User: The target is a bacterial NADP-dependent oxidoreductase domain-containing protein, possibly just one domain of it: MRAVLFKNGRRVCPIGQGTYLMGRRRSEEVRALRRGVELGMEVIDTAEMYGTEDLVGEAVRGCRERAFLVSKVLPENADYAGTKRACEGSLRRLGTDYIDLYLLHWKGSFPISETVRAMAELKREERSMWRKISAALMWS

The starting binder is a nanobody: QVQLVESGGGLVQAEGSLRLSCLVSGDVDYLVYVGWYRQAPGKQREFVARIIGVNKTKYADSVRGRFTISKDNSKKTLYLQMGSLQPEDTAVYYCRLLDGGEYWGQGTQVTVSS

Predicted starting complex, target first:
Amino acid sequence: MRAVLFKNGRRVCPIGQGTYLMGRRRSEEVRALRRGVELGMEVIDTAEMYGTEDLVGEAVRGCRERAFLVSKVLPENADYAGTKRACEGSLRRLGTDYIDLYLLHWKGSFPISETVRAMAELKREERSMWRKISAALMWS
Amino acid sequence: QVQLVESGGGLVQAEGSLRLSCLVSGDVDYLVYVGWYRQAPGKQREFVARIIGVNKTKYADSVRGRFTISKDNSKKTLYLQMGSLQPEDTAVYYCRLLDGGEYWGQGTQVTVSS
């Protein structure tokens, strides 16, 4: 897939950096993610499931606006209230007030409409503590 | 196909210990999001302990300080060391893995007698 991504009217390279299995060599991994952003691989993919959101937050400290952060809520957390709580947790672990793209990791037993409503509300709330959350759903 | 098989359950006296194992087989390279749940008779299944990523752990309040979760990724095995067992810990214990899907084991019975 060769999607075109935009942030603040600027194209973002869709070839990005995955973080699944990171955490075993934290210092090296943080440096690699940061270097990747500097070299134009600005998409960083993480999730609450991976346990890497804090590592990503460290990597983008000082260059958050250059990064395009993707994170994901687990289906078990993805009813209306759960999605909002999960997003707040992800923002806290990332150390940022916004996520560029927030996804449902895969479909679960909650109605997708619950998740969509929560994501729409989170996007509207950017006027309070969060600058911006771009929401999308990922399902198979 | 991914399969989870628990073992190590049994009957134990109060204040005793047990170690549960969960062997993961199939196309799984690393145990990224794995944990233990339990279900006592007549109760809802409840969270016990979880490992997220390399080494981040979480515990239910009712077991914190008494239970220890660990894994050996080279053996694809998740462990639960249960100490200071009480009758309230009596339940079927289930292993759970998230890896492109949700997988559960068949459960192993733990019975703690007074």

How does it sit?

Expert: Every structure and outcome here is computed, not measured. Numbering is sequential along each chain, with no antibody scheme.

In CDR1, the binder's Tyr30 rests on the target's Leu21, Val32 on Tyr20, and Tyr33 on Met49 and Leu74. In CDR2, its Val54 lies against the target's Gly23 and Arg24, while Lys56 forms a salt bridge with Asp54, hydrogen-bonds to Gly51's backbone and sits near the like-charged Arg26. In CDR3, its Leu98 meets the target's Leu74 and Trp106, and Arg96 pairs with Glu76, which also has the binder's Glu102 nearby.

User: Take isoleucine in place of Val32, which touches the target's Tyr20, and arginine in place of Ile52, which grazes Glu48 through Gly51. Would that strengthen the predicted grip?

Expert: No, predicted binding stays roughly where it is, so the starting design stands. Ile32 keeps the contact with Tyr20. Arg52 hydrogen-bonds to the target's Glu48 backbone and meets Met49 and Gly51, but approaches the target's positive Arg93, and the binder's Lys56 no longer rests on Gly51. Gains and costs may cancel.

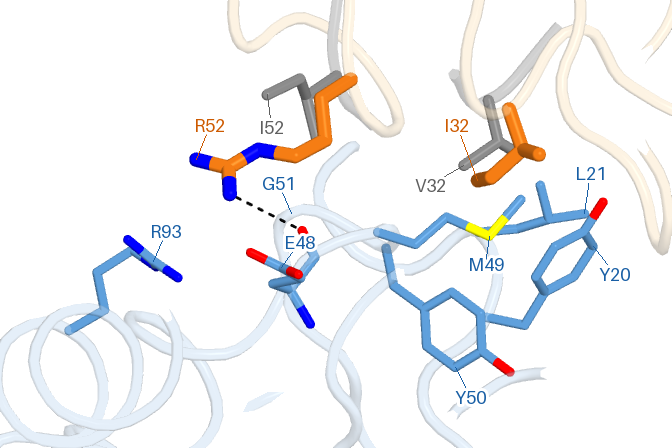
Arginine in place of Ile52 and isoleucine in place of Val32 near Tyr20, Glu48, Met49 and Arg93, with old side chains gray, new ones orange and target residues blue. Each close-up shows one of several predicted models, with close polar atoms joined by dashes; the discussion ignores those that don't recur across predictions.

User: Will the target be bound less tightly with valine in place of Ile52 and arginine in place of Gly53, which brushes its Met49 and Tyr50?

Expert: Yes, far less tightly in the prediction, which finds no reliable pose. A long side chain may not fit where glycine has none, though the two changes aren't separated.

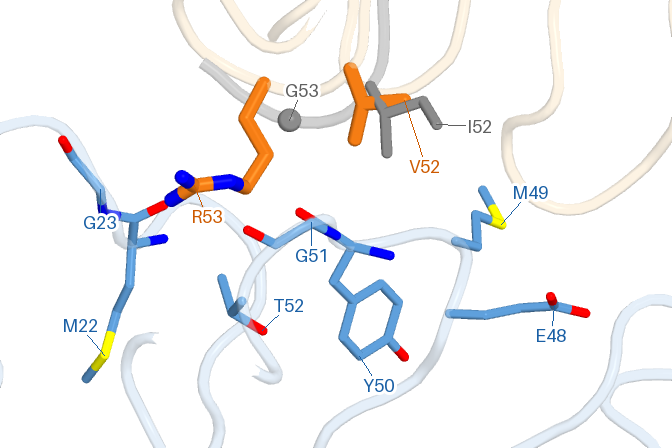
Arginine in place of Gly53 and valine in place of Ile52, overlaid on the earlier pose near the target's Glu48 through Thr52.

User: True or false: isoleucine in place of Tyr30, on the target's Leu21, and valine in place of Leu98, on its Leu74 and Trp106, would cost predicted binding.

Expert: True, the model shows a loss. Ile30 still touches Leu21, while Val98 meets Met49 and Trp106 but misses Leu74. Smaller side chains may cover these hydrophobic patches less well.

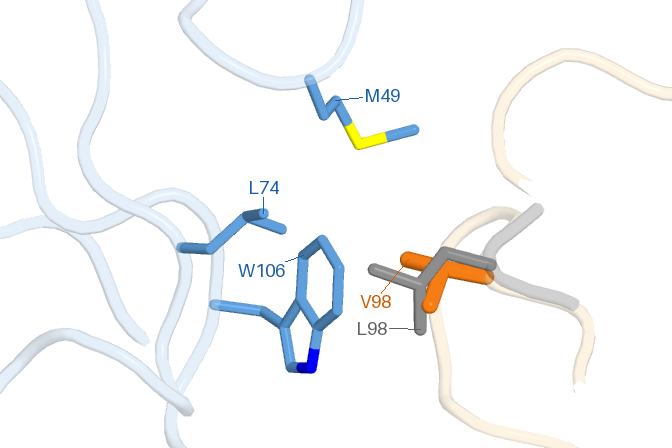
Valine in place of Leu98 beside the target's Met49, Leu74 and Trp106.

User: Would isoleucine in place of Tyr30 strengthen the grip alongside glutamine in place of Lys56, the partner of the target's Asp54 and Gly51?

Expert: No, the predicted grip weakens greatly, and no dependable pose emerges. Neutral glutamine cannot form the salt bridge, which may add to any cost of giving up the tyrosine.

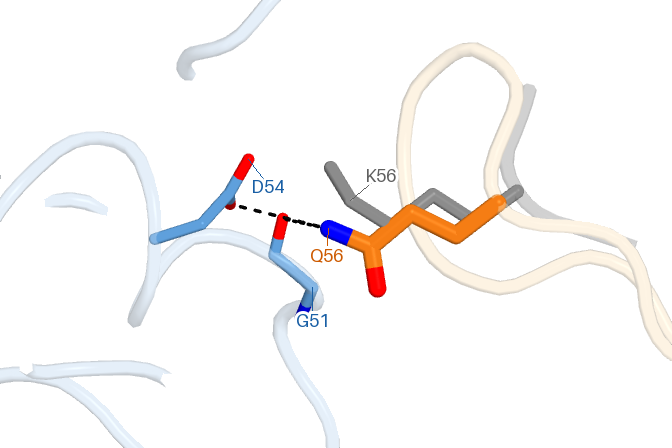
Glutamine in place of Lys56 near the target's Gly51 and Asp54.

User: The binder's Tyr33 lies on Met49 and Leu74, and its Gly53 skims Met49 and Tyr50. Will binding be looser with phenylalanine in place of Tyr33 and isoleucine in place of Gly53?

Expert: Yes, much looser by prediction, with no trustworthy placement. Phenylalanine removes only a hydroxyl, so crowding at position 53 seems the likelier cause.

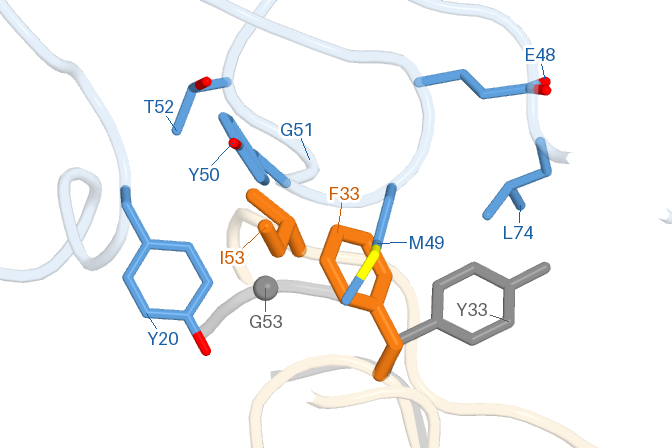
Phenylalanine in place of Tyr33 and isoleucine in place of Gly53, overlaid on the earlier pose near the target's Met49, Tyr50 and Leu74.

User: True or false: binding would suffer with arginine in place of Tyr30, on the target's Leu21, and tyrosine in place of Arg50, at the edge of its Glu76.

Expert: True, the predicted loss is large and the pose uncertain. Arginine may suit greasy Leu21 poorly, with the target's Arg24 close by, and removing a positive charge near Glu76 could also hurt.

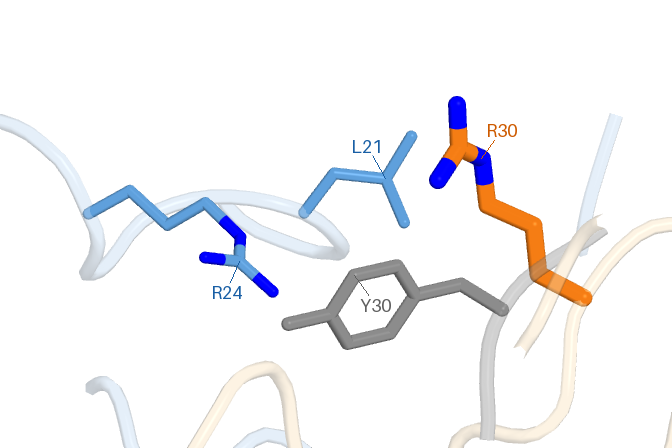
Arginine in place of Tyr30 near the target's Leu21 and Arg24.

User: Would tyrosine in place of Val32, on the target's Tyr20, and methionine in place of Tyr33, on its Met49 and Leu74, strengthen the grip?

Expert: No, the modelled grip is far weaker, without a convincing pose. A rigid ring may be too bulky at 32, or methionine may fill position 33 poorly.

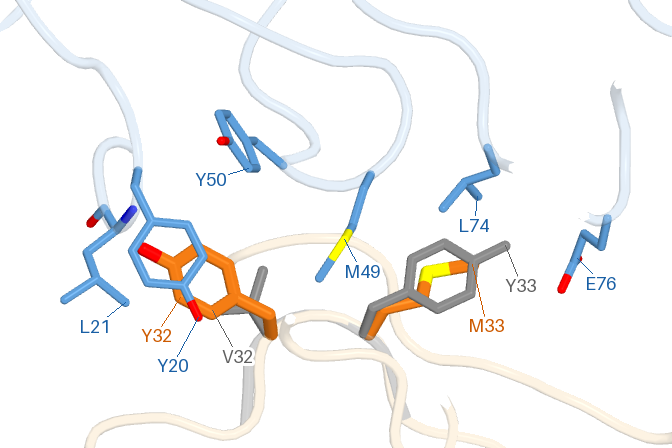
Tyrosine in place of Val32 and methionine in place of Tyr33, overlaid on the earlier pose near the target's Tyr20, Met49 and Leu74.

User: Will the target be held less tightly with tyrosine in place of Gly53, beside its Met49 and Tyr50, and phenylalanine in place of Leu98, against its Leu74 and Trp106?

Expert: Yes, far less tightly in the model, which cannot place the binder reliably. Lack of room at 53 would explain this and the earlier mutants there, although phenylalanine may contribute.

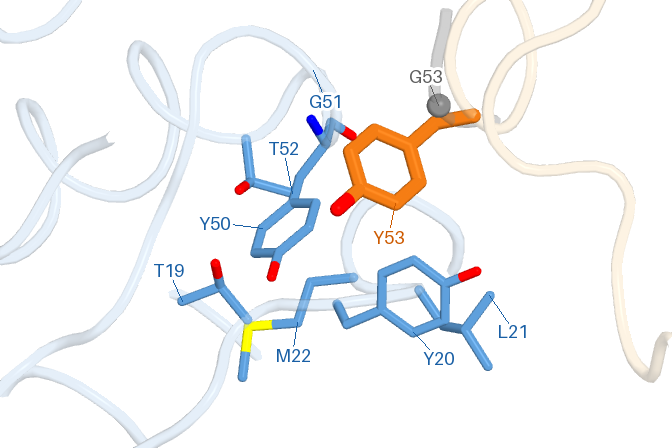
Tyrosine in place of Gly53, overlaid on the earlier pose near the target's Tyr20, Leu21, Tyr50 and Gly51.

User: Neither Lys58 nor Gly100 of the binder touches the target consistently. True or false: glutamate in place of Lys58 and arginine in place of Gly100 would cost binding.

Expert: False; predicted binding improves, and this mutant becomes the best design so far, carrying both changes forward. Neither new residue makes a steady contact, so the contacts don't explain the gain.

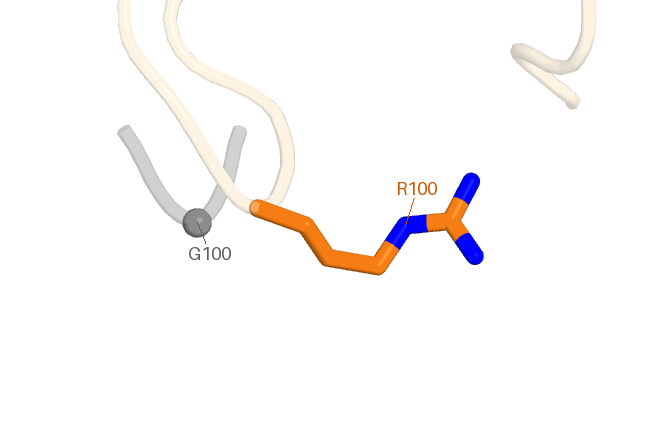
Arginine in place of Gly100, with no target residue close enough to draw.

User: From there, would the grip strengthen with leucine in place of Tyr33, on the target's Met49 and Leu74, and valine in place of Ile52, which skims Glu48 through Gly51?

Expert: No, computed binding stays about level, and neither change is kept. Leu33 holds both contacts, Val52 settles on Met49, and the binder's Val54 trades Gly23 for Leu21. Position 33 apparently can work without an aromatic ring.

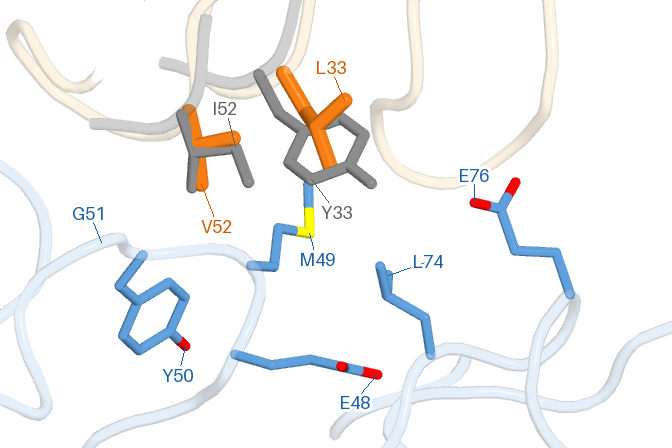
Valine in place of Ile52 and leucine in place of Tyr33 near the target's Met49 and Leu74.

User: Will binding be looser with asparagine in place of Val54, on the target's Gly23 and Arg24, and threonine in place of Lys56, which meets its Gly51 and Asp54?

Expert: Yes, it is predicted to be looser than in the best design so far. Asn54 hydrogen-bonds to Gly23's backbone but leaves Arg24, and Thr56 has no lasting contact. The new bond probably cannot repay the lost salt bridge and packing.

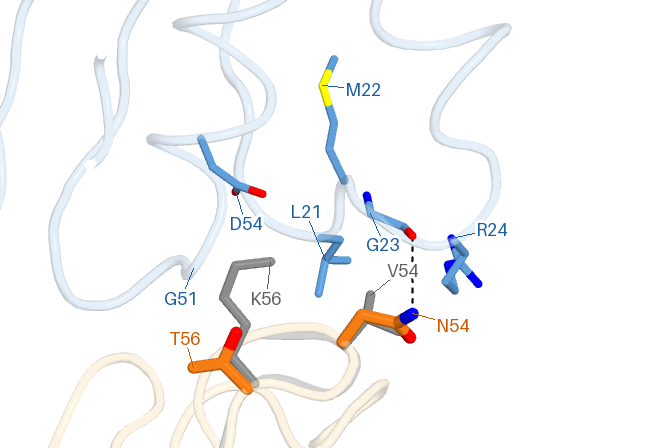
Asparagine in place of Val54 and threonine in place of Lys56 near the target's Gly23, Arg24, Gly51 and Asp54.

User: The binder's Tyr30 now touches Leu21 and Arg24, while its Asp99 grazes Tyr20. True or false: histidine in place of Tyr30 and tyrosine in place of Asp99 would cost binding.

Expert: False; predicted binding is about the same, and the best design so far stands. His30 keeps Leu21 but not Arg24, and Tyr99 only brushes the target's Met49. A smaller ring may be enough to cover Leu21.

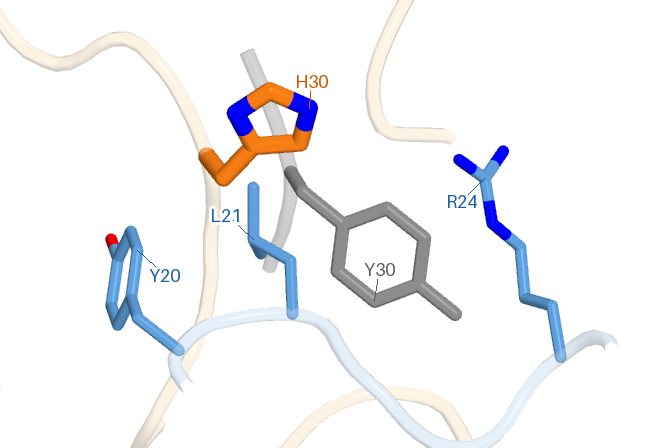
Histidine in place of Tyr30 near the target's Tyr20, Leu21 and Arg24.

User: Would isoleucine in place of Val32, on the target's Tyr20, strengthen the grip together with valine in place of Ile52, loosely against its Glu48 through Gly51?

Expert: Yes, it strengthens predicted binding, and both changes join the best design so far. Ile32 stays on Tyr20, Val52 rests on Met49, and the binder's Val54 again swaps Gly23 for Leu21. The pair may seat the loops more snugly. Each has appeared with other partners without a gain, so neither earns the credit alone.

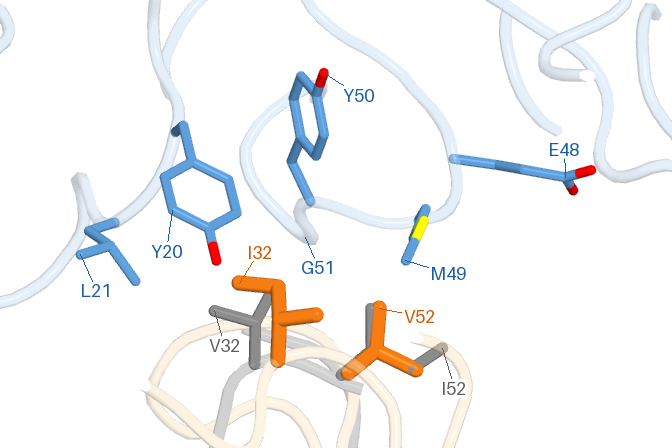
Valine in place of Ile52 and isoleucine in place of Val32 near the target's Tyr20, Leu21 and Met49.

User: Will the hold be looser with methionine in place of Ile32, on the target's Tyr20, and arginine in place of Asp99, now just brushing its Met49?

Expert: No, it is predicted to be about equally tight, and neither change is kept. Met32 reaches the target's Tyr20, Leu21, Met49 and Tyr50, Arg99 stays marginal, and the binder's Lys56 regains its hydrogen bond to Gly51. Methionine's flexibility may offset the wider contact.

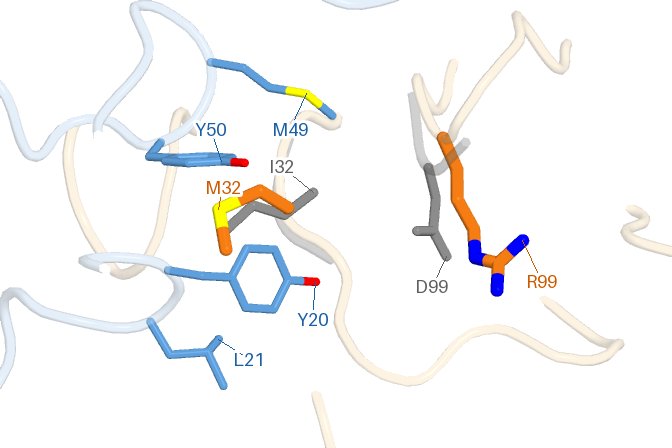
Methionine in place of Ile32 and arginine in place of Asp99 near the target's Tyr20, Leu21, Met49 and Tyr50.

User: True or false: binding would be lost with arginine in place of Tyr33, on the target's Met49 and Leu74, and aspartate in place of Gly53, which skims its Met49 through Gly51.

Expert: True, predicted binding drops sharply, with no credible pose. Charge probably suits that hydrophobic patch poorly, and position 53 again gains a side chain.

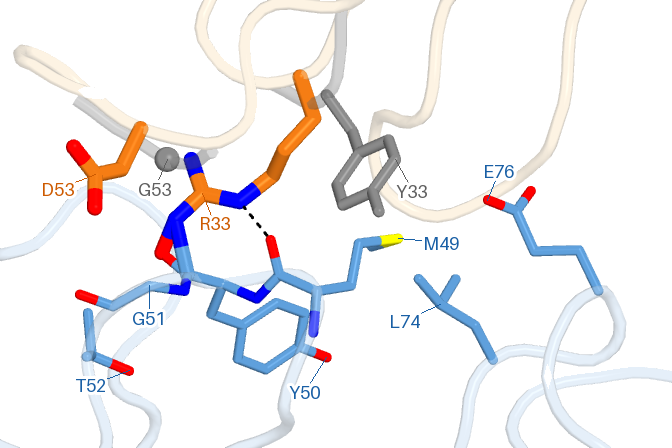
Arginine in place of Tyr33 and aspartate in place of Gly53 near the target's Met49, Tyr50, Gly51 and Leu74.

User: Which design is best overall?

Expert: The one with Ile32, Val52, Glu58 and Arg100: QVQLVESGGGLVQAEGSLRLSCLVSGDVDYLIYVGWYRQAPGKQREFVARIVGVNKTEYADSVRGRFTISKDNSKKTLYLQMGSLQPEDTAVYYCRLLDRGEYWGQGTQVTVSS

It is predicted to bind far better than the start, with moderate confidence in the interface. In this model, its Arg100 also rests against the target's Trp139.

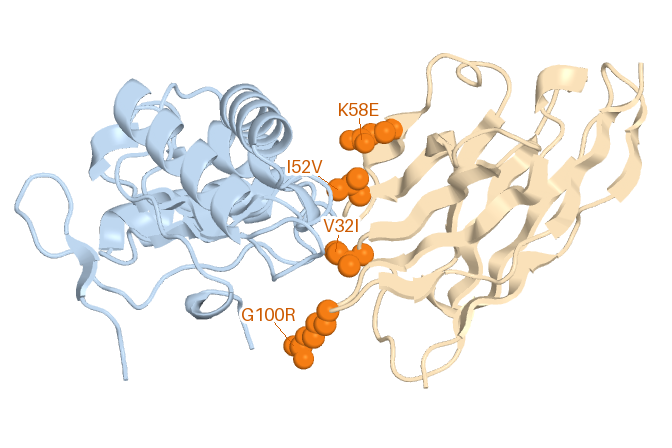
The whole final complex, target pale blue and binder pale orange, with side chains that differ from the start as orange spheres.

User: What does this target want from a binder?

Expert: The predictions favor hydrophobic cover for the target's Tyr20, Leu21, Met49, Leu74 and Trp106. On the binder, that means a ring at 30, isoleucine at 32 paired with valine at 52, tyrosine or leucine at 33, valine at 54 and leucine at 98. They also favor keeping Lys56 opposite the target's Asp54. Arg96 pairs with the target's Glu76, though no mutant tests it. Glu58 and Arg100 help as a pair, for unclear reasons, while position 99 seems tolerant.

The predictions argue against any side chain at 53, arginine at 30 or 33, tyrosine at 32 and a neutral residue at 56. Each warning comes from paired changes, and the most consistent is to leave Gly53 alone.